User: A binder has to cover greasy patches while satisfying the polar groups around them. How does that problem look on this DUF86 domain-containing protein?

Target sequence: MRRDNLFIEDLLDAMNKIFKYTKEMDKKEFKKNELVIDAVLRNIEIIGEAANKVSAEMRSDYQDIPWSKMIGLRNIVIHDYFGIDLDIIWEVITVNLPRTKPKIKEILKDYSL

Starting minibinder, 69 residues: SVEARVEAIRRALLRFMRLFLREEDSPASPETLRALDRAERLVRAMEGDPRVALYRRLVEWYRRHIDAR

Here is the predicted structure of the unmutated complex.
Amino acid sequence: MRRDNLFIEDLLDAMNKIFKYTKEMDKKEFKKNELVIDAVLRNIEIIGEAANKVSAEMRSDYQDIPWSKMIGLRNIVIHDYFGIDLDIIWEVITVNLPRTKPKIKEILKDYSL
Amino acid sequence: SVEARVEAIRRALLRFMRLFLREEDSPASPETLRALDRAERLVRAMEGDPRVALYRRLVEWYRRHIDAR
């Protein structure tokens, strides 16, 4: 449980870095910026790694969070050599992660004292 | 060629991953399940070839987690 909170903080930190790096960009600008793309992909890998380390107990307690999809984000990084779909990455940045972040923050609220 | 078959696996798996990521909730749609089935069939056609070992592990992982939270 307490070790899970460290992984939850890692998830949030990686999400926040992605939002910081893509702030005020549109999709066209993102797809042209190789440095930002690489930074986003690194943090997506971190999200997948942290989600994979979260205990089964916490995952069972917070089933509205798409744990398996976050864990599977690492698979995107593995496949970047055969033509990564930057449109999918952009959707992750702008739809999926913003939708998931508040659900992750709820975990820390539940354990705050 | 072997490279063409590996490329077909890569494309099939990428298509599955797009569908899977766009679907927030379980269960997976019939289209998503068919995409995984296709990737699995292509990997199975090269069973035992070390060049597809990574792809086989990925298909197995997705099959186990297709309906998980």
């Amino acid at each position: 449980m307490r070790r899970d909170n460290l992984f939850i903080e890692d998830l949030l930190d990686a999400m926040n870095k992605i939002f910081k790096y893509t702030k005020e960009m549109d999709k066209k600008e993102f797809k042209k910026n190789e440095l930002v793309i690489d930074a986003v992909l690194r943090n997506i890998e971190i999200i997948g790694e942290a989600a994979n380390k979260v205990s089964a107990e916490m995952r069972s307690d917070y089933q509205d969070i798409p744990w398996s999809k976050m864990i599977g984000l690492r698979n995107i990084v593995i496949h970047d050599y055969f033509g990564i779909d930057l449109d999918i990455i952009w959707e992750v940045i702008t739809v999926n992660l913003p939708r998931t972040k508040p659900k992750i923050k709820e975990i820390l609220k539940d354990y705050s004292l | 060629s072997v490279e063409a078959r590996v490329e077909a696996i890569r494309r099939a798996l990428l298509r599955f991953m797009r569908l899977f990521l766009r679907e927030e909730d379980s269960p997976a749609s019939p289209e998503t399940l068919r995409a995984l089935d296709r990737a699995e069939r292509l990997v199975r056609a090269m069973e035992g070839d070390p060049r597809v070992a990574l792809y086989r592990r990925l298909v197995e992982w997705y099959r186990r987690h297709i309906d998980a939270r």

Reply: The site mixes hydrophobic helical surface with acidic and basic side chains and exposed backbone. The binder meets it with its first and third helices and nearby loops. Every structure and binding outcome here comes from a prediction of the interface, not a measurement.

User: What happens in a round with L14F and L58S?

Reply: The design ranks about the same, so the start remains the baseline. In helix 1, Leu14 lies against target Phe82, whereas Phe14 meets target His79, Asp85 and Ile88. In helix 3, Ser58 keeps leucine's contact with target Asn75 and adds a hydrogen bond to it. Together they bring no net benefit.

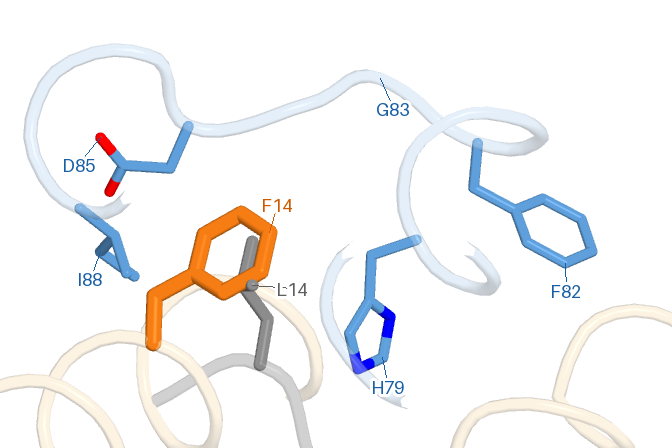
L14F near target His79, Phe82, Asp85 and Ile88, with the old side chain gray, the new one orange and target residues blue. Only one of the repeated predictions is pictured each time, with dashes for its possible hydrogen bonds; the text goes by what most predictions agree on, which may be fewer bonds.

User: What about L14Q with F20W?

Reply: This pair is predicted to bind better and becomes the baseline. Gln14 leaves target Phe82 for Asp85 and Ile88, while Trp20, also in helix 1, rests against target Lys69 as phenylalanine does. An amide may suit the acidic neighborhood better than leucine, but neither edit can be credited alone.

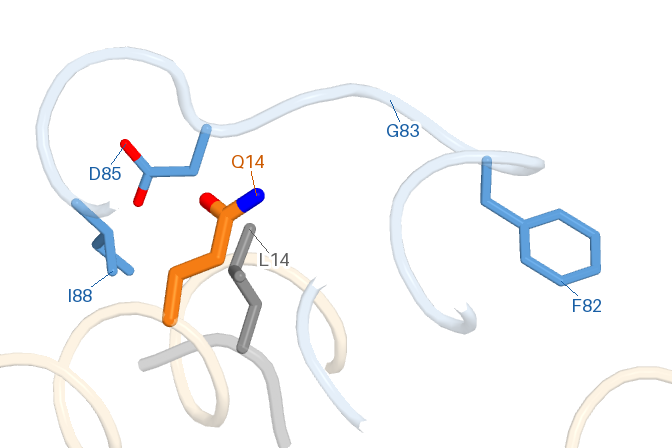
L14Q beside target Phe82, Gly83, Asp85 and Ile88.

User: How does W61Y fare?

Reply: It ranks far lower and is dropped. Trp61, in helix 3, lies over target Ile71 and Gly72, and with tyrosine there is no reliable model of the complex. Glycine leaves room on a helix surface, which the broad indole probably covers better than a smaller ring.

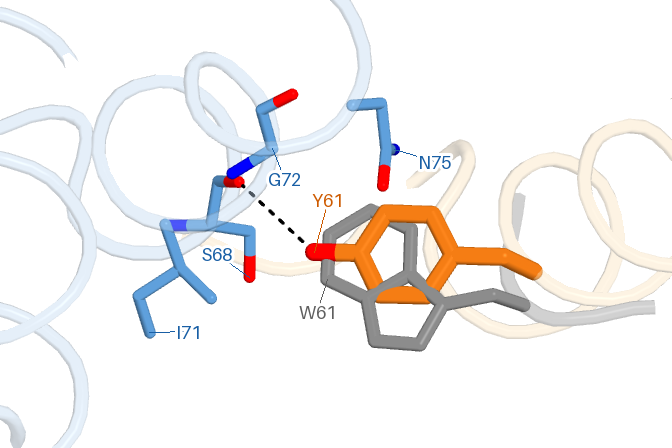
W61Y with target Ser68, Ile71, Gly72 and Asn75.

User: And A68I?

Reply: Predicted binding is essentially unchanged, and the baseline stays. Binder Ala68, in the terminal loop, only grazes target Ser68. Ile68 hydrogen-bonds to that serine through its backbone, which requires no particular side chain.

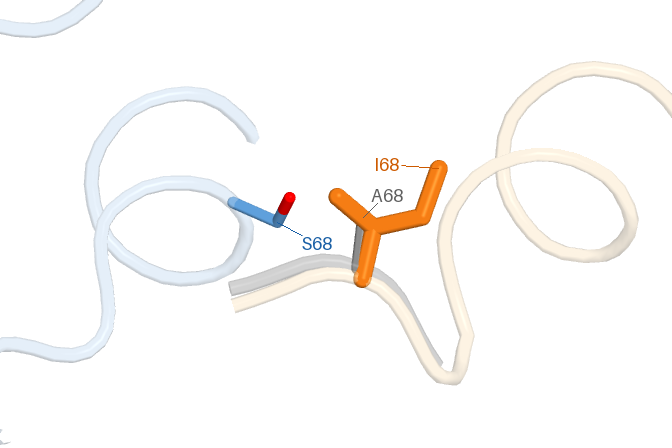
Binder edit A68I beside target Ser68.

User: What do L21Y and W61I do?

Reply: They give what is expected to be a much weaker binder, so neither is kept. In the baseline, Leu21 of helix 1 touches target Leu73, and its backbone bonds to target Asn96. The variant cannot be placed with confidence. Removing Trp61 could be enough to explain that, leaving tyrosine's effect unknown.

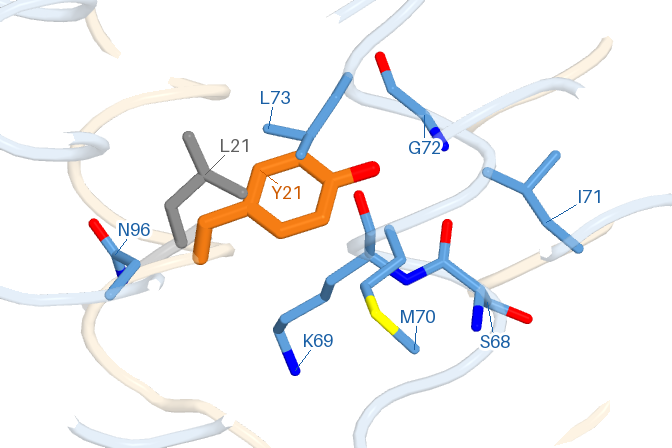
L21Y, laid onto the earlier design's pose, near target Lys69, Leu73 and Asn96.

User: What comes of W20F with E23M?

Reply: The variant is predicted to bind worse and is set aside. Phe20 still meets target Lys69 and adds a backbone hydrogen bond to it. At the end of helix 1, Met23 trades glutamate's backbone bond to that lysine for packing against target Pro66, Lys69 and Asn96. Binder Arg10 also loses a bond to the backbone of target Phe82. The new packing apparently fails to repay the losses, though either edit could be responsible.

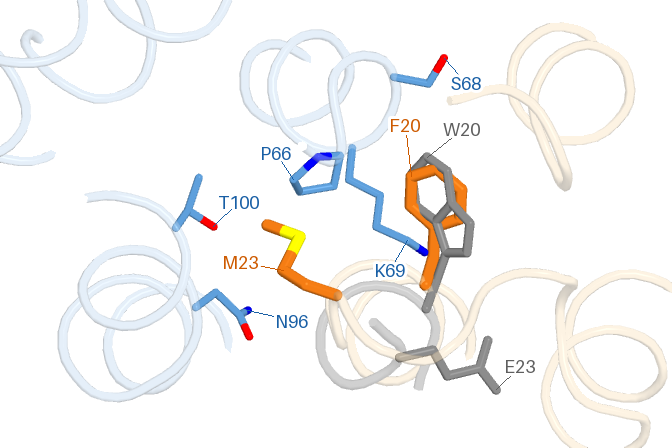
E23M and W20F, with the old binder laid onto the new pose, near target Pro66, Lys69 and Asn96.

User: And E23D with A68M?

Reply: This design ranks higher, and both edits enter the baseline. Asp23 keeps the negative charge and the backbone bond to target Lys69, while Met68, like alanine, only brushes target Ser68. New backbone hydrogen bonds join binder Trp20 to target Lys69 and binder Arg69 to target Trp67. The benefit may be indirect, since the edited residues' own contacts do not explain it.

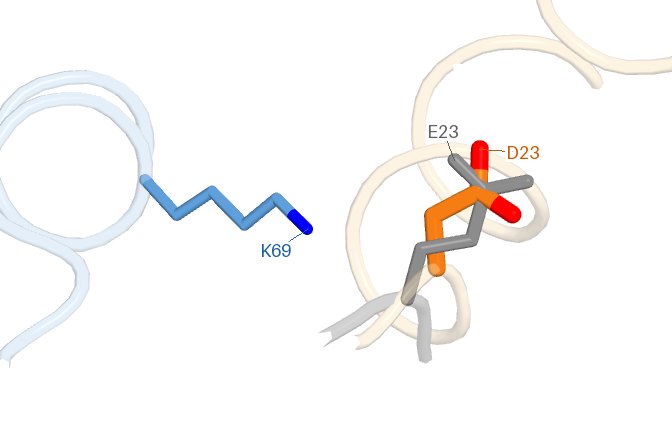
E23D beside target Lys69.

User: How about E24G and W61E?

Reply: Predicted binding is far worse, and both are discarded. No dependable complex emerges. The edits remove the side chain of loop residue Glu24, which pairs with target Arg99, and put a charge where Trp61 covers target Ile71 and Gly72. Either could be costly.

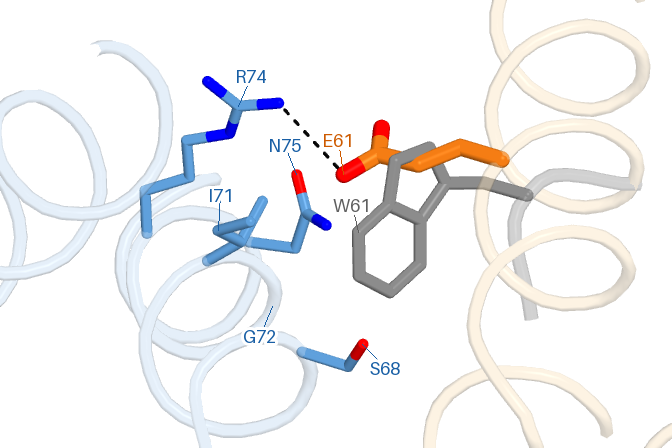
W61E near target Ile71, Gly72, Arg74 and Asn75.

User: What does a round with L54P and W61R give?

Reply: It gives a far lower ranking, so the baseline holds. Leu54 makes only a glancing contact with target Ile78, and the variant's placement is too uncertain to read. Proline may distort helix 3, and arginine is probably a poor substitute for the indole.

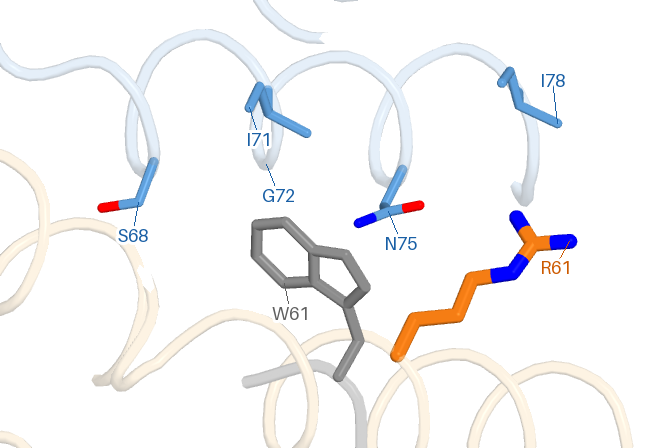
W61R with target Ile71, Gly72, Asn75 and Ile78.

User: And L21W with W61M?

Reply: A much weaker binder is expected, and the pair is dropped. Baseline Leu21 sits against target Leu73 and Ile88, but the variant has no trustworthy arrangement. Tryptophan might crowd position 21, while methionine at 61 offers hydrophobicity without a flat ring.

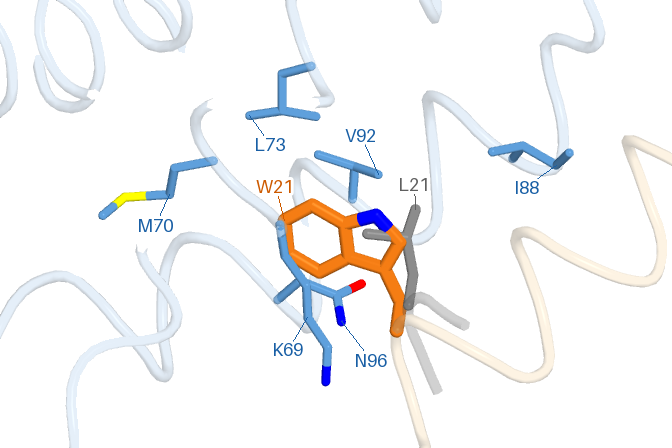
L21W among target Leu73, Ile88, Val92 and Asn96.

User: What about W61Q and M68G?

Reply: These rank far lower too and are not carried forward. The model cannot settle on a complex. Glycine may loosen the terminal loop, but Met68 hardly contacts the target, so losing Trp61's cover of target Ile71 and Gly72 seems the likelier cause.

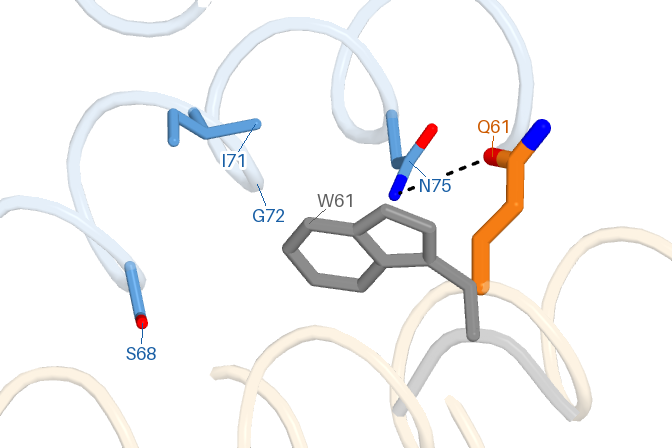
W61Q beside target Ser68, Ile71, Gly72 and Asn75.

User: What does M68E do alone?

Reply: It is predicted to bind worse, so Met68 stays. Glu68 turns a faint contact with target Ser68 into packing and a hydrogen bond. However, neighboring binder Arg69 loses its bonds to the backbone of target Gln63, Trp67 and Ser68. One local gain seems to disturb a more valuable network.

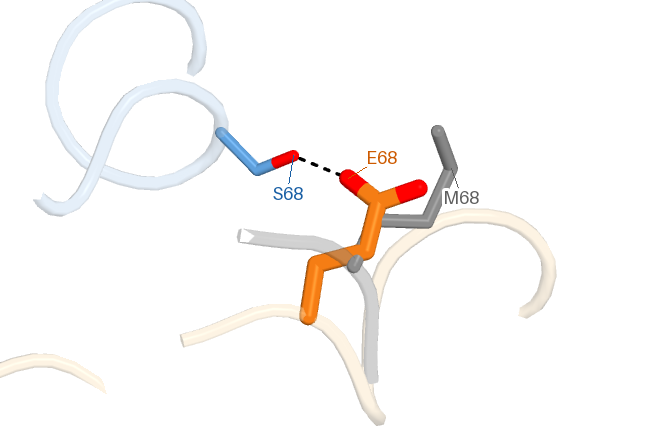
Binder edit M68E next to target Ser68.

User: How do R18N and L21D fare?

Reply: The design ranks far lower, leaving the baseline in place. Arg18, in helix 1, forms a salt bridge with target Asp85, and Leu21 contacts target Leu73 and Ile88. The new contacts cannot be modelled reliably, but burying aspartate against those hydrophobic residues would probably be expensive, and losing the bridge may add to the cost.

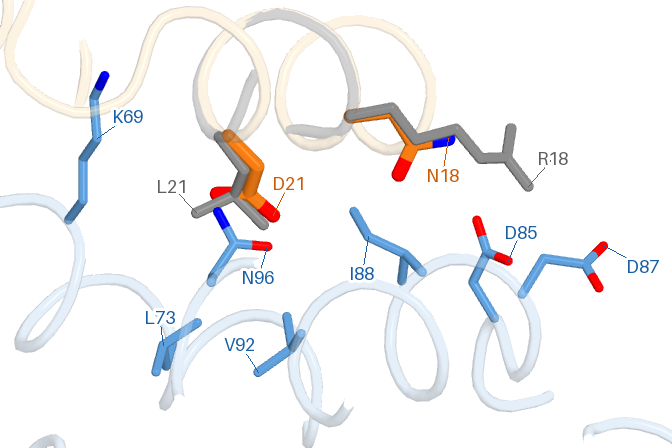
L21D and R18N, laid onto the earlier design's pose, near target Leu73, Asp85 and Ile88.

User: And L58D?

Reply: This edit is predicted to bind far better and joins the baseline. Asp58 lies against target Asn75, as leucine does, and adds a hydrogen bond to target His79. Elsewhere, binder Arg10 gains packing with target Asp80, and binder Gln14 with target Ile76 and Ile84. Binder Tyr62 loses target Asn75, and binder Asp23 its bond to target Lys69. A carboxylate plausibly suits the histidine and helps the whole binder seat differently.

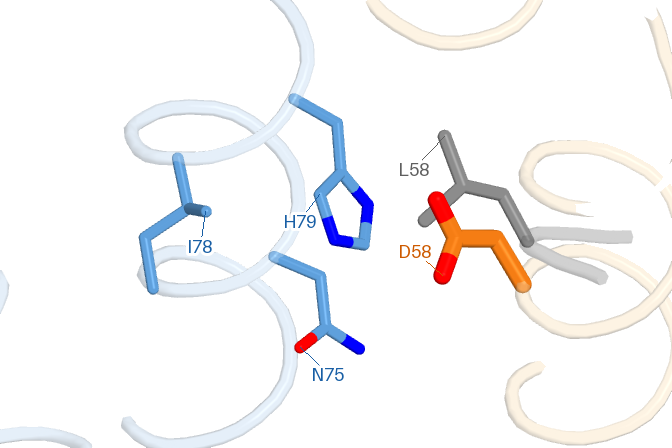
L58D with target Asn75, Ile78 and His79.

User: What follows from R22M and R69K?

Reply: The pair ranks far lower, so both arginines stay. Met22, in helix 1, still touches target Glu91 but cannot form arginine's salt bridge. At the binder's tip, Lys69 keeps contact with target Gln63 and one bond to target Ser68, but loses the bonds to the backbone of target Gln63, Asp64, Trp67 and Ser68. Lysine preserves charge without arginine's array of donors, although the two edits' shares are unresolved.

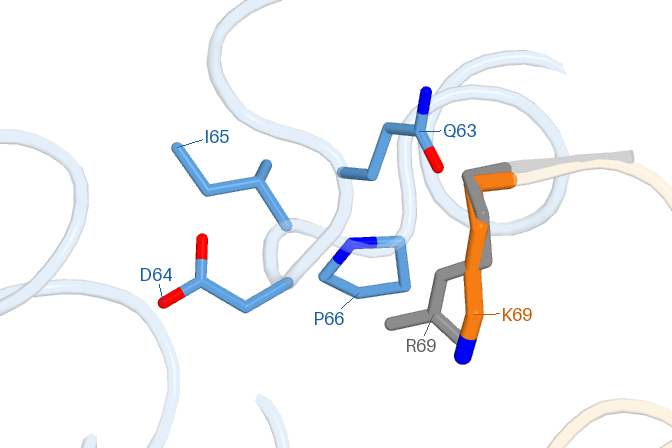
Binder edit R69K near target Gln63, Asp64, Ile65 and Pro66.

User: What about R10V?

Reply: It is expected to be a much weaker binder and is rejected. Arg10, in helix 1, forms a salt bridge with target Asp80, whereas valine touches target Phe82. Binder Gln14 also loses its hydrogen bond to target Asp80 and its packing with target Ile76 and Ile84. Hydrophobic contact apparently cannot replace this polar network.

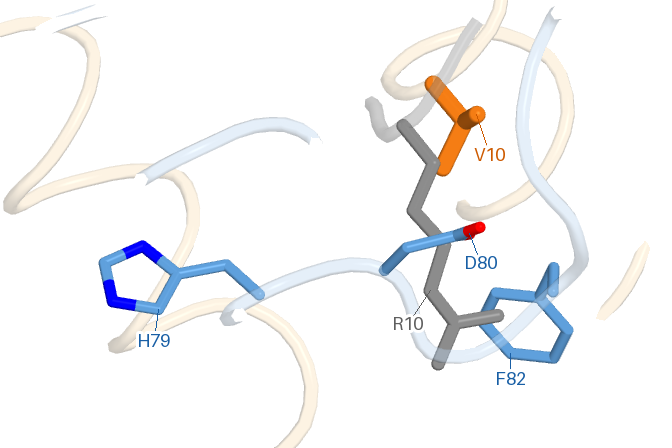
R10V beside target His79, Asp80 and Phe82.

User: And M17L with H65Q?

Reply: They rank lower, and neither is retained. Met17, in helix 1, spans target Gly72, Leu73 and Ile76, while branched leucine misses the glycine. Gln65, in helix 3, meets target Ser68 more fully than histidine does. Binder Tyr55 and Arg69 also lose bonds to the backbone of target His79 and Gln63, respectively. Methionine's reach may matter, but it is not tested alone.

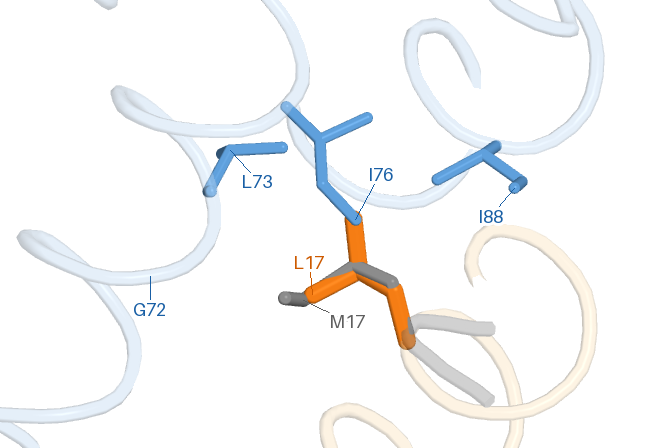
M17L among target Gly72, Leu73, Ile76 and Ile88.

User: How do R18L and L54F compare?

Reply: They come out about level with the baseline, which stays. Leu18 keeps contact with target Ile88 but gives up the salt bridge to target Asp85, and Phe54 rests on target His79 as leucine does. That bridge may be dispensable, unless phenylalanine compensates.

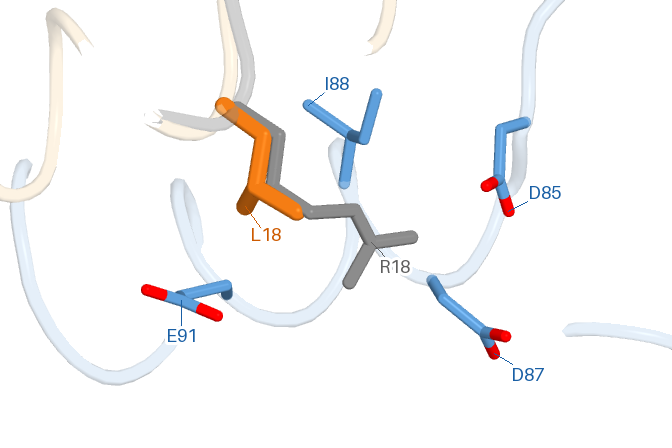
R18L near target Asp85, Asp87, Ile88 and Glu91.

User: What happens with E24G and W61R?

Reply: The variant is predicted to bind far worse and is not kept. Gly24 retains the backbone bond to target Lys69 but loses the salt bridge to target Arg99. Arg61 touches only target Ile71, where tryptophan also covers Ser68 and Gly72. Binder Arg10 loses its salt bridge and binder Arg69 two hydrogen bonds, suggesting a disturbance across the interface.

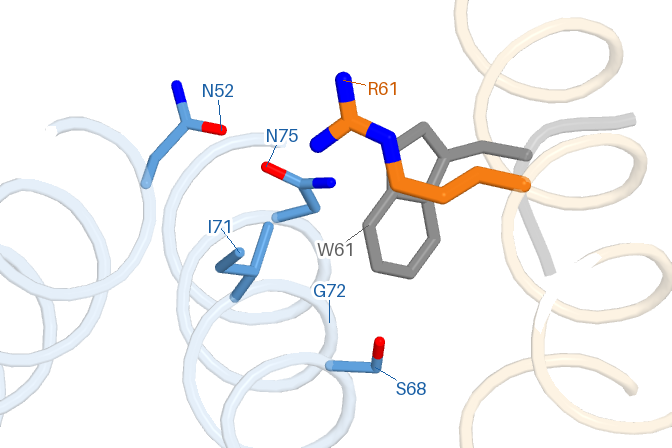
W61R with target Ser68, Ile71, Gly72 and Asn75.

User: Which design ranks highest overall?

Reply: It is the one carrying L14Q, F20W, E23D, L58D and A68M. It is predicted to bind far better than the start, with a confidently modelled interface.

Its sequence: SVEARVEAIRRALQRFMRLWLRDEDSPASPETLRALDRAERLVRAMEGDPRVALYRRDVEWYRRHIDMR

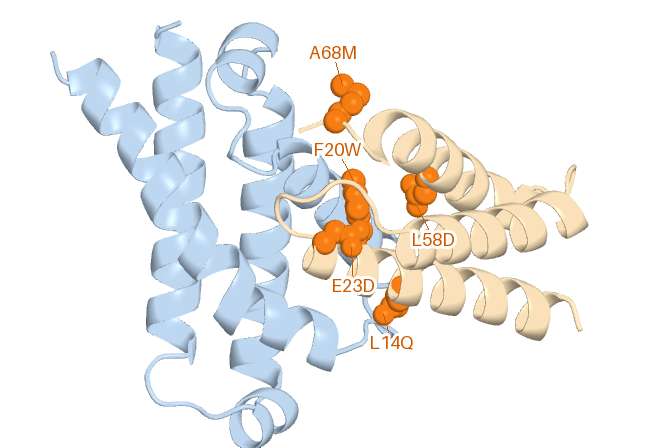
The whole final complex, with the target pale blue, the binder pale orange and side chains that differ from the start as orange spheres.

User: What does this target want from a binder?

Reply: The predictions favor a hydrophobic center surrounded by matched polar partners. Single edits give the clearest evidence: tryptophan at binder position 61 over target Ile71 and Gly72, aspartate at 58 beside target His79, and arginine at 10 against target Asp80.

Paired edits give more tentative support to binder Met17 and Leu21 near the hydrophobic center, Gln14 by the target's acidic loop, and Trp20 against target Lys69. The same holds for binder Arg22 and Glu24 opposite target Glu91 and Arg99, and for binder Arg69 along the target's exposed backbone. Binder positions 18 and 54 appear more tolerant of hydrophobic substitutions.

The predictions disfavor replacing Trp61, even with tyrosine, trading Arg10 for a small hydrophobic residue, and probably putting a charge at 21. They also disfavor glutamate at binder position 68, whose new hydrogen bond comes with the loss of several next door.